Student: The target is subunit 2 of the dolichyl-diphosphooligosaccharide--protein glycosyltransferase from Flavobacteriaceae, possibly just one domain of it. The binder is an antibody Fv, a heavy and a light variable domain. Here are the sequences I start from.
Target: MNLLKFKDWKKKAENLFGENIEDWKFQCPSCKGVQTLKDFKEAKIKDPETKFYFSCIGRWVENKGCKWTLGGLLQIHKTEVINKDGESIPVFEFDNSTVEK
Starting design: VH: DVQLQESGPSLVKPSQTLSLTCSVTGDSSKFDFWSWIRKFPGNRLEYMGYVEFDGDTAYNPSLKSRISITRDTSKNQYYLDLNSVTTEDTATYYCANDYNGYWGQGTLVTVSA VL: DIVLTQSPATLSVTPGNSVSLSCRASQSQDEFLHWYQQKSHESPRLLIKAASKRASGIPSRFSGSGSGTDFTLSINSVETEDFGMYFCQQNKQDLFTFGGGTKLEIK

The two are predicted to dock like this:
Amino acid sequence: MNLLKFKDWKKKAENLFGENIEDWKFQCPSCKGVQTLKDFKEAKIKDPETKFYFSCIGRWVENKGCKWTLGGLLQIHKTEVINKDGESIPVFEFDNSTVEK
Amino acid sequence: DVQLQESGPSLVKPSQTLSLTCSVTGDSSKFDFWSWIRKFPGNRLEYMGYVEFDGDTAYNPSLKSRISITRDTSKNQYYLDLNSVTTEDTATYYCANDYNGYWGQGTLVTVSA
Amino acid sequence: DIVLTQSPATLSVTPGNSVSLSCRASQSQDEFLHWYQQKSHESPRLLIKAASKRASGIPSRFSGSGSGTDFTLSINSVETEDFGMYFCQQNKQDLFTFGGGTKLEIK
């Protein structure tokens, strides 16, 4: 289990994608689909800011992604982010396949 | 650690609603989701559905019109309602924590006239 | 519509011998297949997660292998406490499903 403080996780995302959180790319571990907060907002998904890093967009959008939700299932995820309150949040991995080009 | 205990009636009449409670003690994660699973006579397991930490649910399509899973986070309790039961709903019902893979002890519910 | 087919349905073994239990999926699950043990009058216990990772507290005689559609649970040198039911479970699709189980019994 990879445990990151929120500020270190945020810095990693900013180094990969820039400071706009809507551009941060996450990869679903099941279908390998790449998703962003912008995708969730454009799909009008309820509470998109609490979902885009941990649930696959396919739970709400047909023919895109899959039905996966991370939720810490059996602790098979790779990374958790520790917030200010000490709570550990399971997250999808970043998709860095298009970075550095 | 998390402990789970199912409670509710052991006998339900056909056409009634089966209502069960899962009581959770110990350290529960804010980001867990909680499942109901049943085991029929003959050892067949059926995943009934779950409720997430934010209240979102997912249900087995074969049960979708009859099932409701809800929660009361202030009591650390999770509830199963299964409407319009028949004798085919006779099973041992378990609640489970999906973060750790822990199951309760199970409760046998018999549906009989 | 994921179907998990476990074989054999019953496996008789003398303690000390090794066995392998099969779980086959109707579609690829990648590594998202898990194994549970349920002894008589007990709750199911997670043994193997993500095809090959032992859960906390599980003895090293239990191991899992496979990916995609063919998965195996191996028990090296079966002990008398290992007899009972074994179930595979998938969690790649939106609703989780279980295999029909393998009963491991004393020969």
What does the site look like?

Tutor: It is mixed. A loop from W68 to H77 offers greasy side chains (W68, L73, L74, I76) and exposed backbone. Strand residues E80 and E87 to P90 add acidic charge beside a small hydrophobic patch, while K32, K51, R59 and K67 are basic. I write binder residues with H: or L:, and residues without a prefix belong to the target. Numbering runs sequentially along each chain, so it isn't a standard antibody scheme. Every structure here, and every verdict on binding, comes from computation; nothing has been measured.

Student: The first step is H:F31E + L:K92N, one replacement in CDR-H1 and one in CDR-L3. How does it fare?

Tutor: It underperforms the starting design in silico by a wide margin, so the start remains the working design. There, H:F31 packs against S88, I89 and P90, and L:K92 rests on S30. The variant has no reliable modelled pose, so its new contacts can't be read. One likely factor is that glutamate puts charge where an aromatic ring covered a hydrophobic patch, but the two replacements aren't separated.

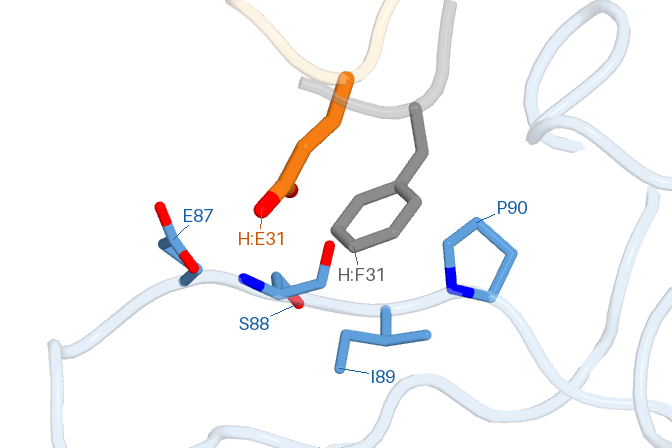
Close-up of H:F31E laid onto the earlier design's pose, with the old side chain in gray, the new one in orange and target residues E87, S88, I89 and P90 in blue. Dashes in these pictures mark polar contacts in a single prediction; a bond that most other predictions lack is treated as absent in the text.

Student: Next comes H:K30E + H:F33D, both in CDR-H1.

Tutor: Computed binding goes down sharply, and the working design stays. H:K30 forms a salt bridge with E87, and H:F33 packs on G71 and L73. Again the variant's pose is too uncertain to interpret. Glutamate at 30 would probably face E87 with like charge, and aspartate at 33 gives up a greasy ring. Either could contribute.

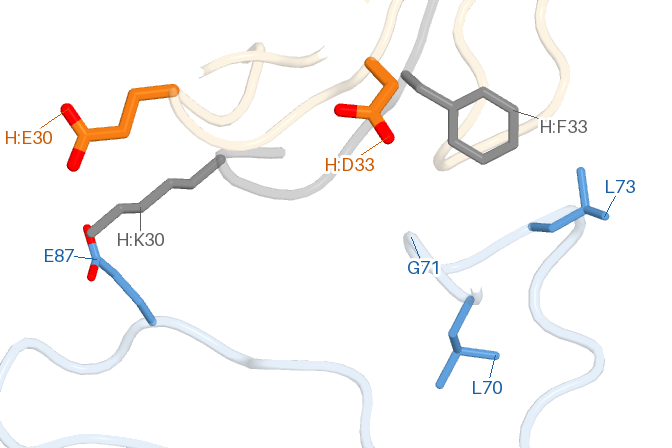
Close-up of H:F33D and H:K30E laid onto the earlier design's pose, near target residues L70, G71, L73 and E87.

Student: What about H:K30L + H:F31Y + H:Y99H + L:F32V? That touches CDR-H1, CDR-H3 and CDR-L1.

Tutor: This one is expected to be a much weaker binder, and it is not carried forward. Before the change, H:Y99 packs on G72 and Q75, hydrogen-bonds to E80 and pairs backbone to backbone with L74 and Q75. L:F32 covers P29, S30, W68 and I76. No trustworthy pose shows what replaces these contacts. Losing the lysine's charge opposite E87 may hurt, though four replacements together can't be ranked.

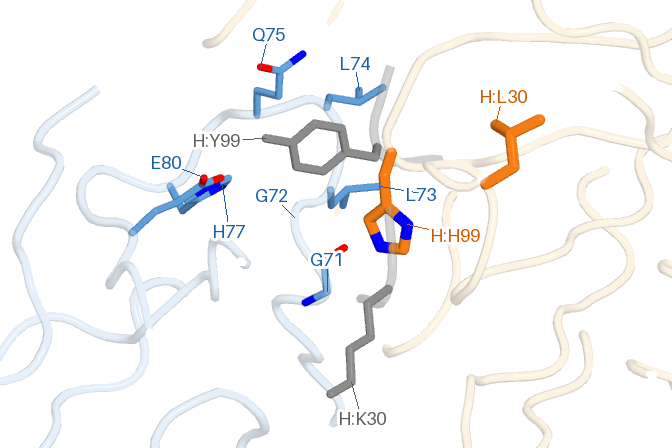
Close-up of H:Y99H and H:K30L laid onto the earlier design's pose, near target residues G71, G72, L73, L74, Q75, H77 and E80.

Student: Then H:S29K + L:N91S, in CDR-H1 and CDR-L3.

Tutor: It outperforms the start in silico by a large margin and becomes the working design. H:S29 has no steady contact, whereas H:K29 forms a salt bridge with E80, hydrogen-bonds to S88 and to its backbone, and packs on P90. L:N91 packs on W68 and L73; L:S91 instead makes a hydrogen bond to W68 through its own backbone. The lysine's new charge pairing plausibly helps, but the serine arrives with it, so the credit stays shared. Some contacts also disappear, including a hydrogen bond from H:E52 to T69.

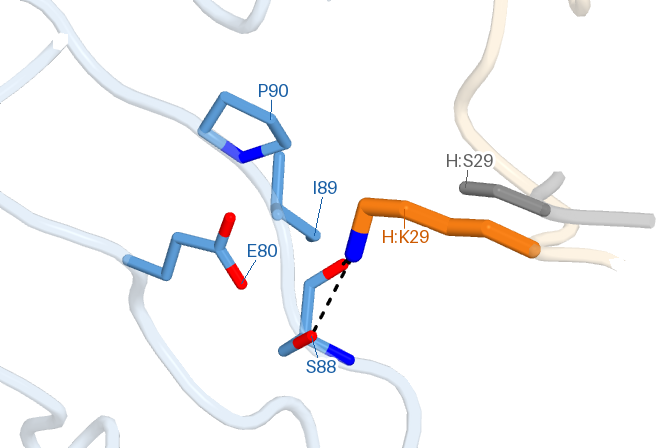
Close-up of H:S29K near target residues E80, S88, I89 and P90.

Student: On top of that, H:Y99N + L:L95I, in CDR-H3 and CDR-L3?

Tutor: The pair is computed to be strongly unfavorable, so the working design is unchanged. H:Y99 now packs on G72, Q75, H77, E80 and P90 as well as bonding to E80. H:N99 keeps the backbone pairing with L74 and Q75 and bonds to the backbone of G71, but its packing shrinks to G72. H:K29 also loses its bonds to S88 and its packing on P90. L:95 has no steady contact before or after, so the small polar side chain at H:99 is the likelier culprit, though not a proven one.

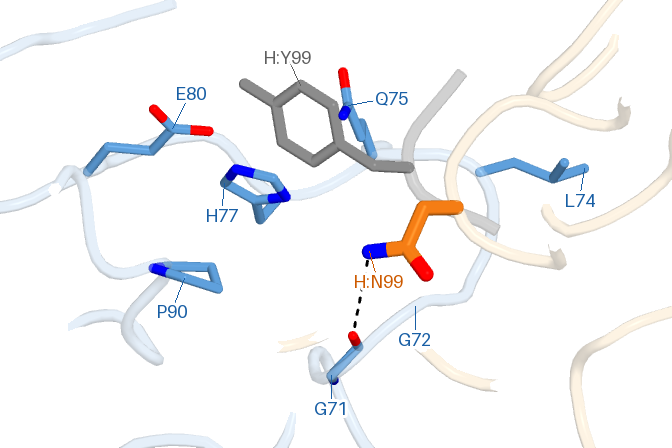
Close-up of H:Y99N near target residues G71, G72, L74, Q75, H77, E80 and P90.

Student: How about H:S28V + H:E52A + H:D98N + H:Y99N, spread over all three heavy-chain loops?

Tutor: In silico it falls far short of the working design, which stays. H:E52A removes a salt bridge with R59, and H:N99 again gives up most of the tyrosine's packing. H:N98 keeps its backbone pairing with L74 but moves its packing from L70 and L73 to G72. H:28 touches nothing steadily either way. H:K29 loses its salt bridge with E80 and its bonds to S88. The lost charge pairs probably matter, but the shares can't be divided.

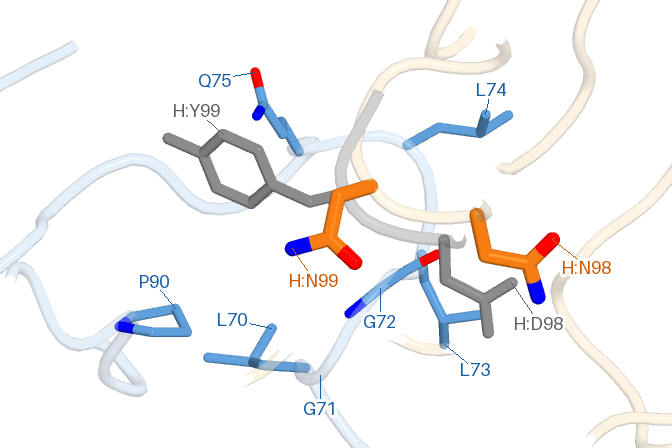
Close-up of H:Y99N and H:D98N near target residues L70, G71, G72, L73, L74, Q75 and P90.

Student: And H:D98N + L:D94S, in CDR-H3 and CDR-L3?

Tutor: Computed binding is essentially level, so the working design is kept. H:N98 retains the backbone pairing with L74 and the packing on L73, and swaps packing on L70 for a bond to that residue's backbone. L:D94 only grazes K67, while L:S94 bonds to its backbone. Both new side chains are polar and uncharged, and the interface appears to tolerate them together.

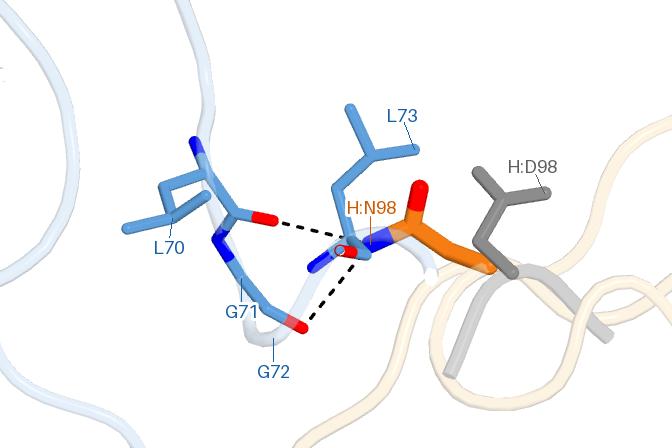
Close-up of H:D98N near target residues L70, G71, G72 and L73.

Student: Now H:A58D + H:D98N + L:D30E + L:D94S: the same two again, plus one replacement in CDR-H2 and one in CDR-L1.

Tutor: This set is expected to be a stronger binder, a plain gain, and it becomes the working design. L:D30 merely brushes S30, but the longer L:E30 reaches a salt bridge with K32. L:S94 now pairs with K67 backbone to backbone too, and H:K30 gains a salt bridge with E87. H:D58 makes no steady contact, so its role is unexplained. Since H:D98N + L:D94S alone is neutral, the gain seems to need at least one of the other two; the new charge pair at L:30 is a reasonable candidate.

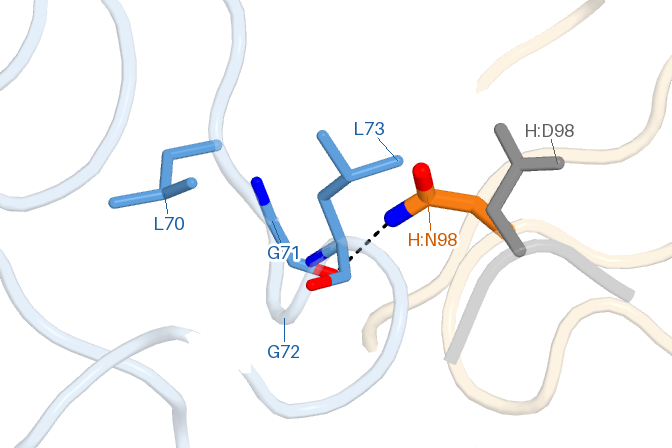
Close-up of H:D98N near target residues L70, G71, G72 and L73.

Student: From there, H:F31Y + H:E52A + H:Y99N + H:N100T?

Tutor: It is predicted to bind far more weakly, and the working design holds. H:F31 packs on E87 and I89; H:Y31 keeps only I89. H:E52A drops the R59 salt bridge, and H:N99 is left grazing L74. H:100 has only slight contact before and after. H:K29 also loses its bonds to S88 and its packing on P90. Losing the large ring at H:99 probably contributes, alongside the missing charge at H:52.

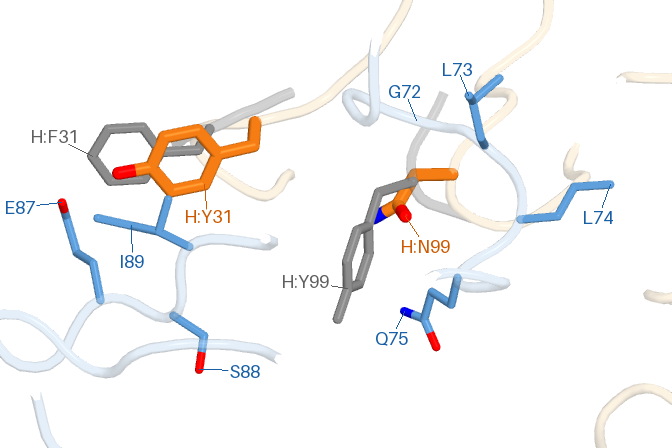
Close-up of H:Y99N and H:F31Y near target residues G72, L73, L74, Q75, E87, S88 and I89.

Student: What does H:F53V + L:F32A do, in CDR-H2 and CDR-L1?

Tutor: Computed binding goes down, clearly but less drastically than in the step before, so nothing is carried forward. H:F53 packs on F54, and valine doesn't. L:F32 covers P29, S30, W68 and I76, and alanine makes no steady contact. H:F31 picks up F54 and P90, yet H:K29 loses E80 and S88. Both replacements shrink an aromatic side chain, which likely costs hydrophobic contact.

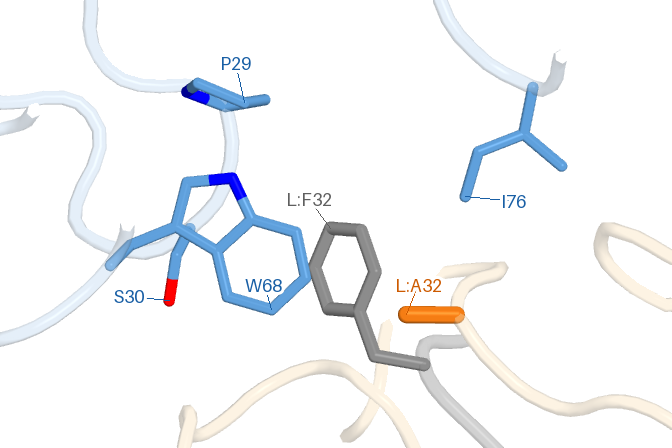
Close-up of L:F32A near target residues P29, S30, W68 and I76.

Student: Then H:E52R + H:D56E + H:Y99F + L:E30L?

Tutor: The set is computed to be highly unfavorable, and the working design stays. Three salt bridges vanish: H:E52 with R59, H:D56 with K51 and L:E30 with K32. H:R52 packs on F54 instead. H:F99 keeps only packing on Q75, without the bond to E80 or the backbone pairing. The whole pose shifts, so individual blame is unsafe, but arginine is a poor charge match for R59.

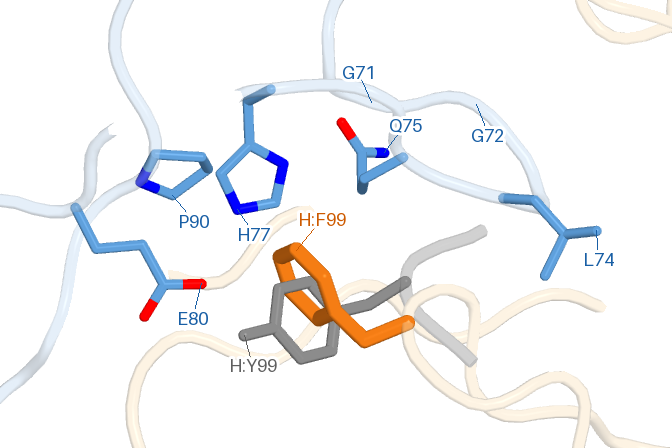
Close-up of H:Y99F near target residues G71, G72, L74, Q75, H77, E80 and P90.

Student: And H:D54S + H:Y99I + L:F32L + L:A50S?

Tutor: It trails the working design badly in silico and is dropped. H:D54 has a salt bridge with K51, while serine just grazes T50. H:I99 keeps packing on Q75 and one backbone pairing there, losing the rest. L:L32 holds W68 but not P29, S30 or I76. L:50 barely changes. The loss of aromatic surface at two positions probably adds to the loss of charge at H:54.

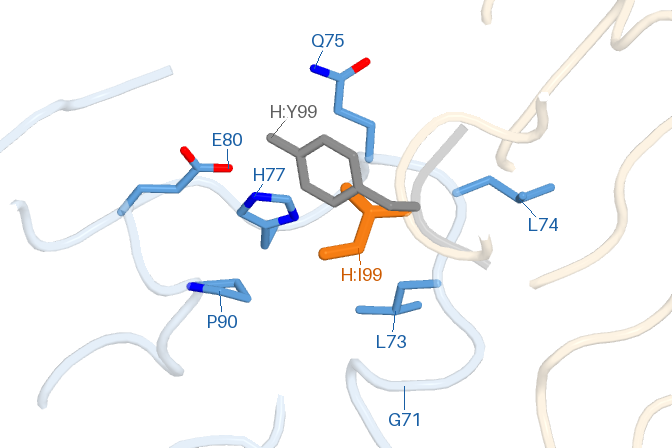
Close-up of H:Y99I near target residues G71, L73, L74, Q75, H77, E80 and P90.

Student: H:D32G + H:F53K + H:N100S + H:G101T leaves H:Y99 alone. Does that help?

Tutor: No, it is expected to be a much weaker binder, and the working design remains. H:K53 trades packing on F54 for a salt bridge with E87, and H:T101 gains packing on L74. Against that, H:K29 loses E80 and S88, and H:D54 comes close to the target's D47, an unfavorable pairing of like charges. H:32 has no steady contact either way, and H:100 changes little. The new contacts evidently don't compensate in the prediction.

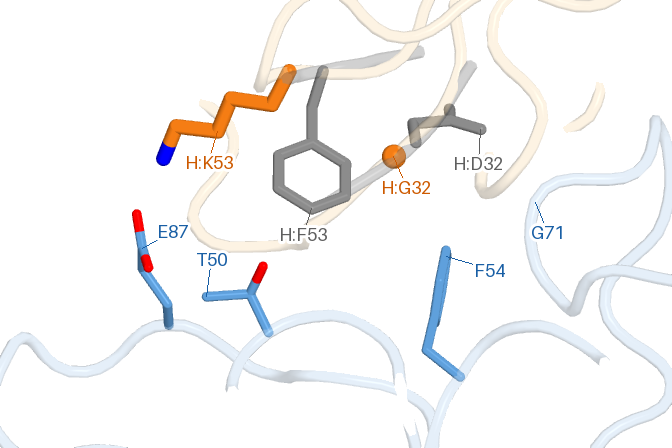
Close-up of H:F53K and H:D32G near target residues T50, F54, G71 and E87.

Student: What of H:F53L + H:D56Y + L:E30S + L:K49I? The last sits in the light-chain framework.

Tutor: Computed binding drops steeply, leaving the working design in place. H:L53 loses F54. H:Y56 gives up the salt bridge with K51 but packs on R59 and bonds to its backbone. L:S30 loses K32. L:K49 bonds to the backbone of L74 and packs on L74 and I76, whereas isoleucine barely meets either. Isoleucine can't form that side-chain hydrogen bond, one probable cost among several.

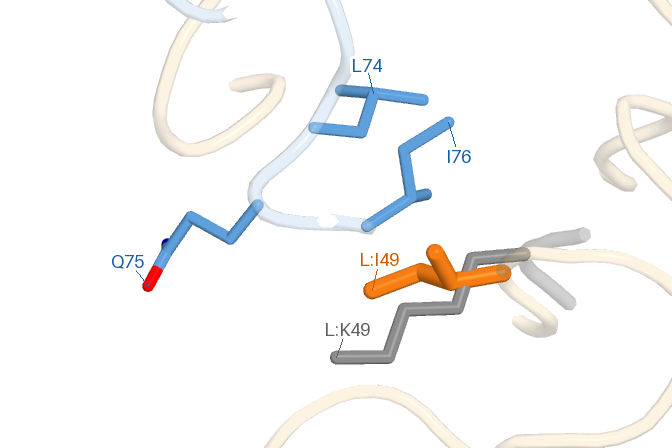
Close-up of L:K49I near target residues L74, Q75 and I76.

Student: And H:Y50N + H:F53W + H:Y99F + L:S94D?

Tutor: It underperforms heavily in silico, and the working design is retained. H:Y50 bonds to R59 and packs on T69; asparagine does neither steadily. Even tryptophan at H:53 fails to keep F54. H:F99 packs on Q75 and H77 but lacks the hydroxyl, and the bond to E80 is gone. L:D94 packs on K67 without the backbone pairing. The missing hydroxyl plausibly hurts, though three other changes accompany it.

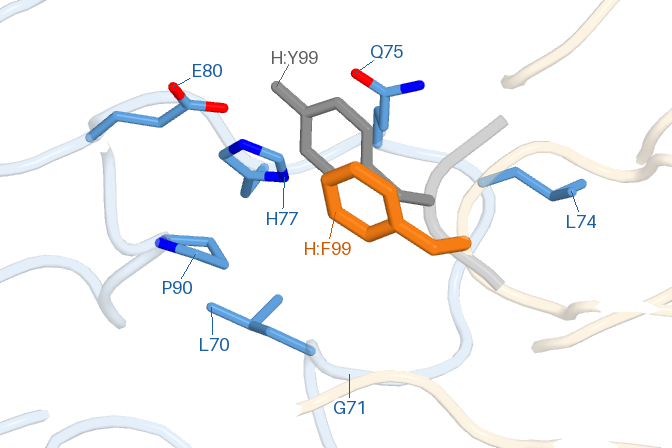
Close-up of H:Y99F near target residues L70, G71, L74, Q75, H77, E80 and P90.

Student: So which design is the overall best?

Tutor: The one from H:A58D + H:D98N + L:D30E + L:D94S, built on H:S29K + L:N91S. It is predicted to be far better than the start, with moderate confidence in its modelled interface.
Best design: VH: DVQLQESGPSLVKPSQTLSLTCSVTGDSKKFDFWSWIRKFPGNRLEYMGYVEFDGDTDYNPSLKSRISITRDTSKNQYYLDLNSVTTEDTATYYCANNYNGYWGQGTLVTVSA VL: DIVLTQSPATLSVTPGNSVSLSCRASQSQEEFLHWYQQKSHESPRLLIKAASKRASGIPSRFSGSGSGTDFTLSINSVETEDFGMYFCQQSKQSLFTFGGGTKLEIK

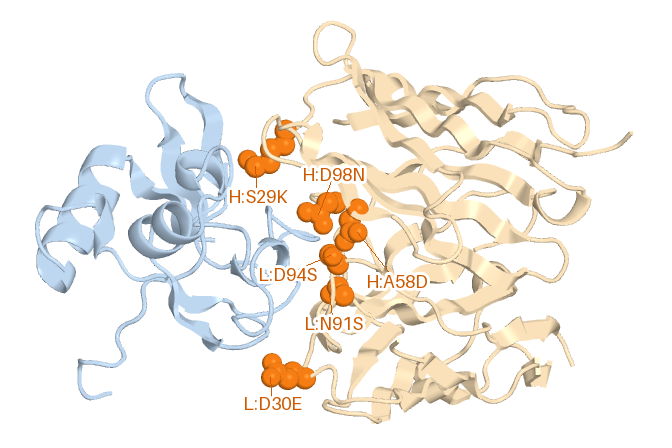
The whole final complex, with the target in pale blue, the binder in pale orange and the side chains that differ from the start as orange spheres.

Student: What, then, does this target want from a binder?

Tutor: The predictions favor a large aromatic with a hydroxyl at H:99, lying along G72 to H77 and bonding to E80. Histidine, asparagine, phenylalanine and isoleucine all appear there only in much weaker designs, always with company. They also favor lysines at H:29 and H:30 facing E80 and E87, and acids at H:52, H:54, H:56 and L:30 facing R59, K51 and K32. Keep aromatics at H:31, H:33, H:53 and L:32 to cover the greasy patches; at H:53, valine, leucine, lysine and even tryptophan all lose F54. H:Y50 and L:K49 also look worth keeping, on thinner evidence. Small polar residues seem acceptable at H:98 and L:94, where backbone pairing does much of the work.

Avoid acids near E80 and E87, basic residues facing R59, and trimmed aromatics. Don't count on one new salt bridge to repay lost packing. Most of these replacements came in groups, so treat each position as a well-supported guess, not a settled rule.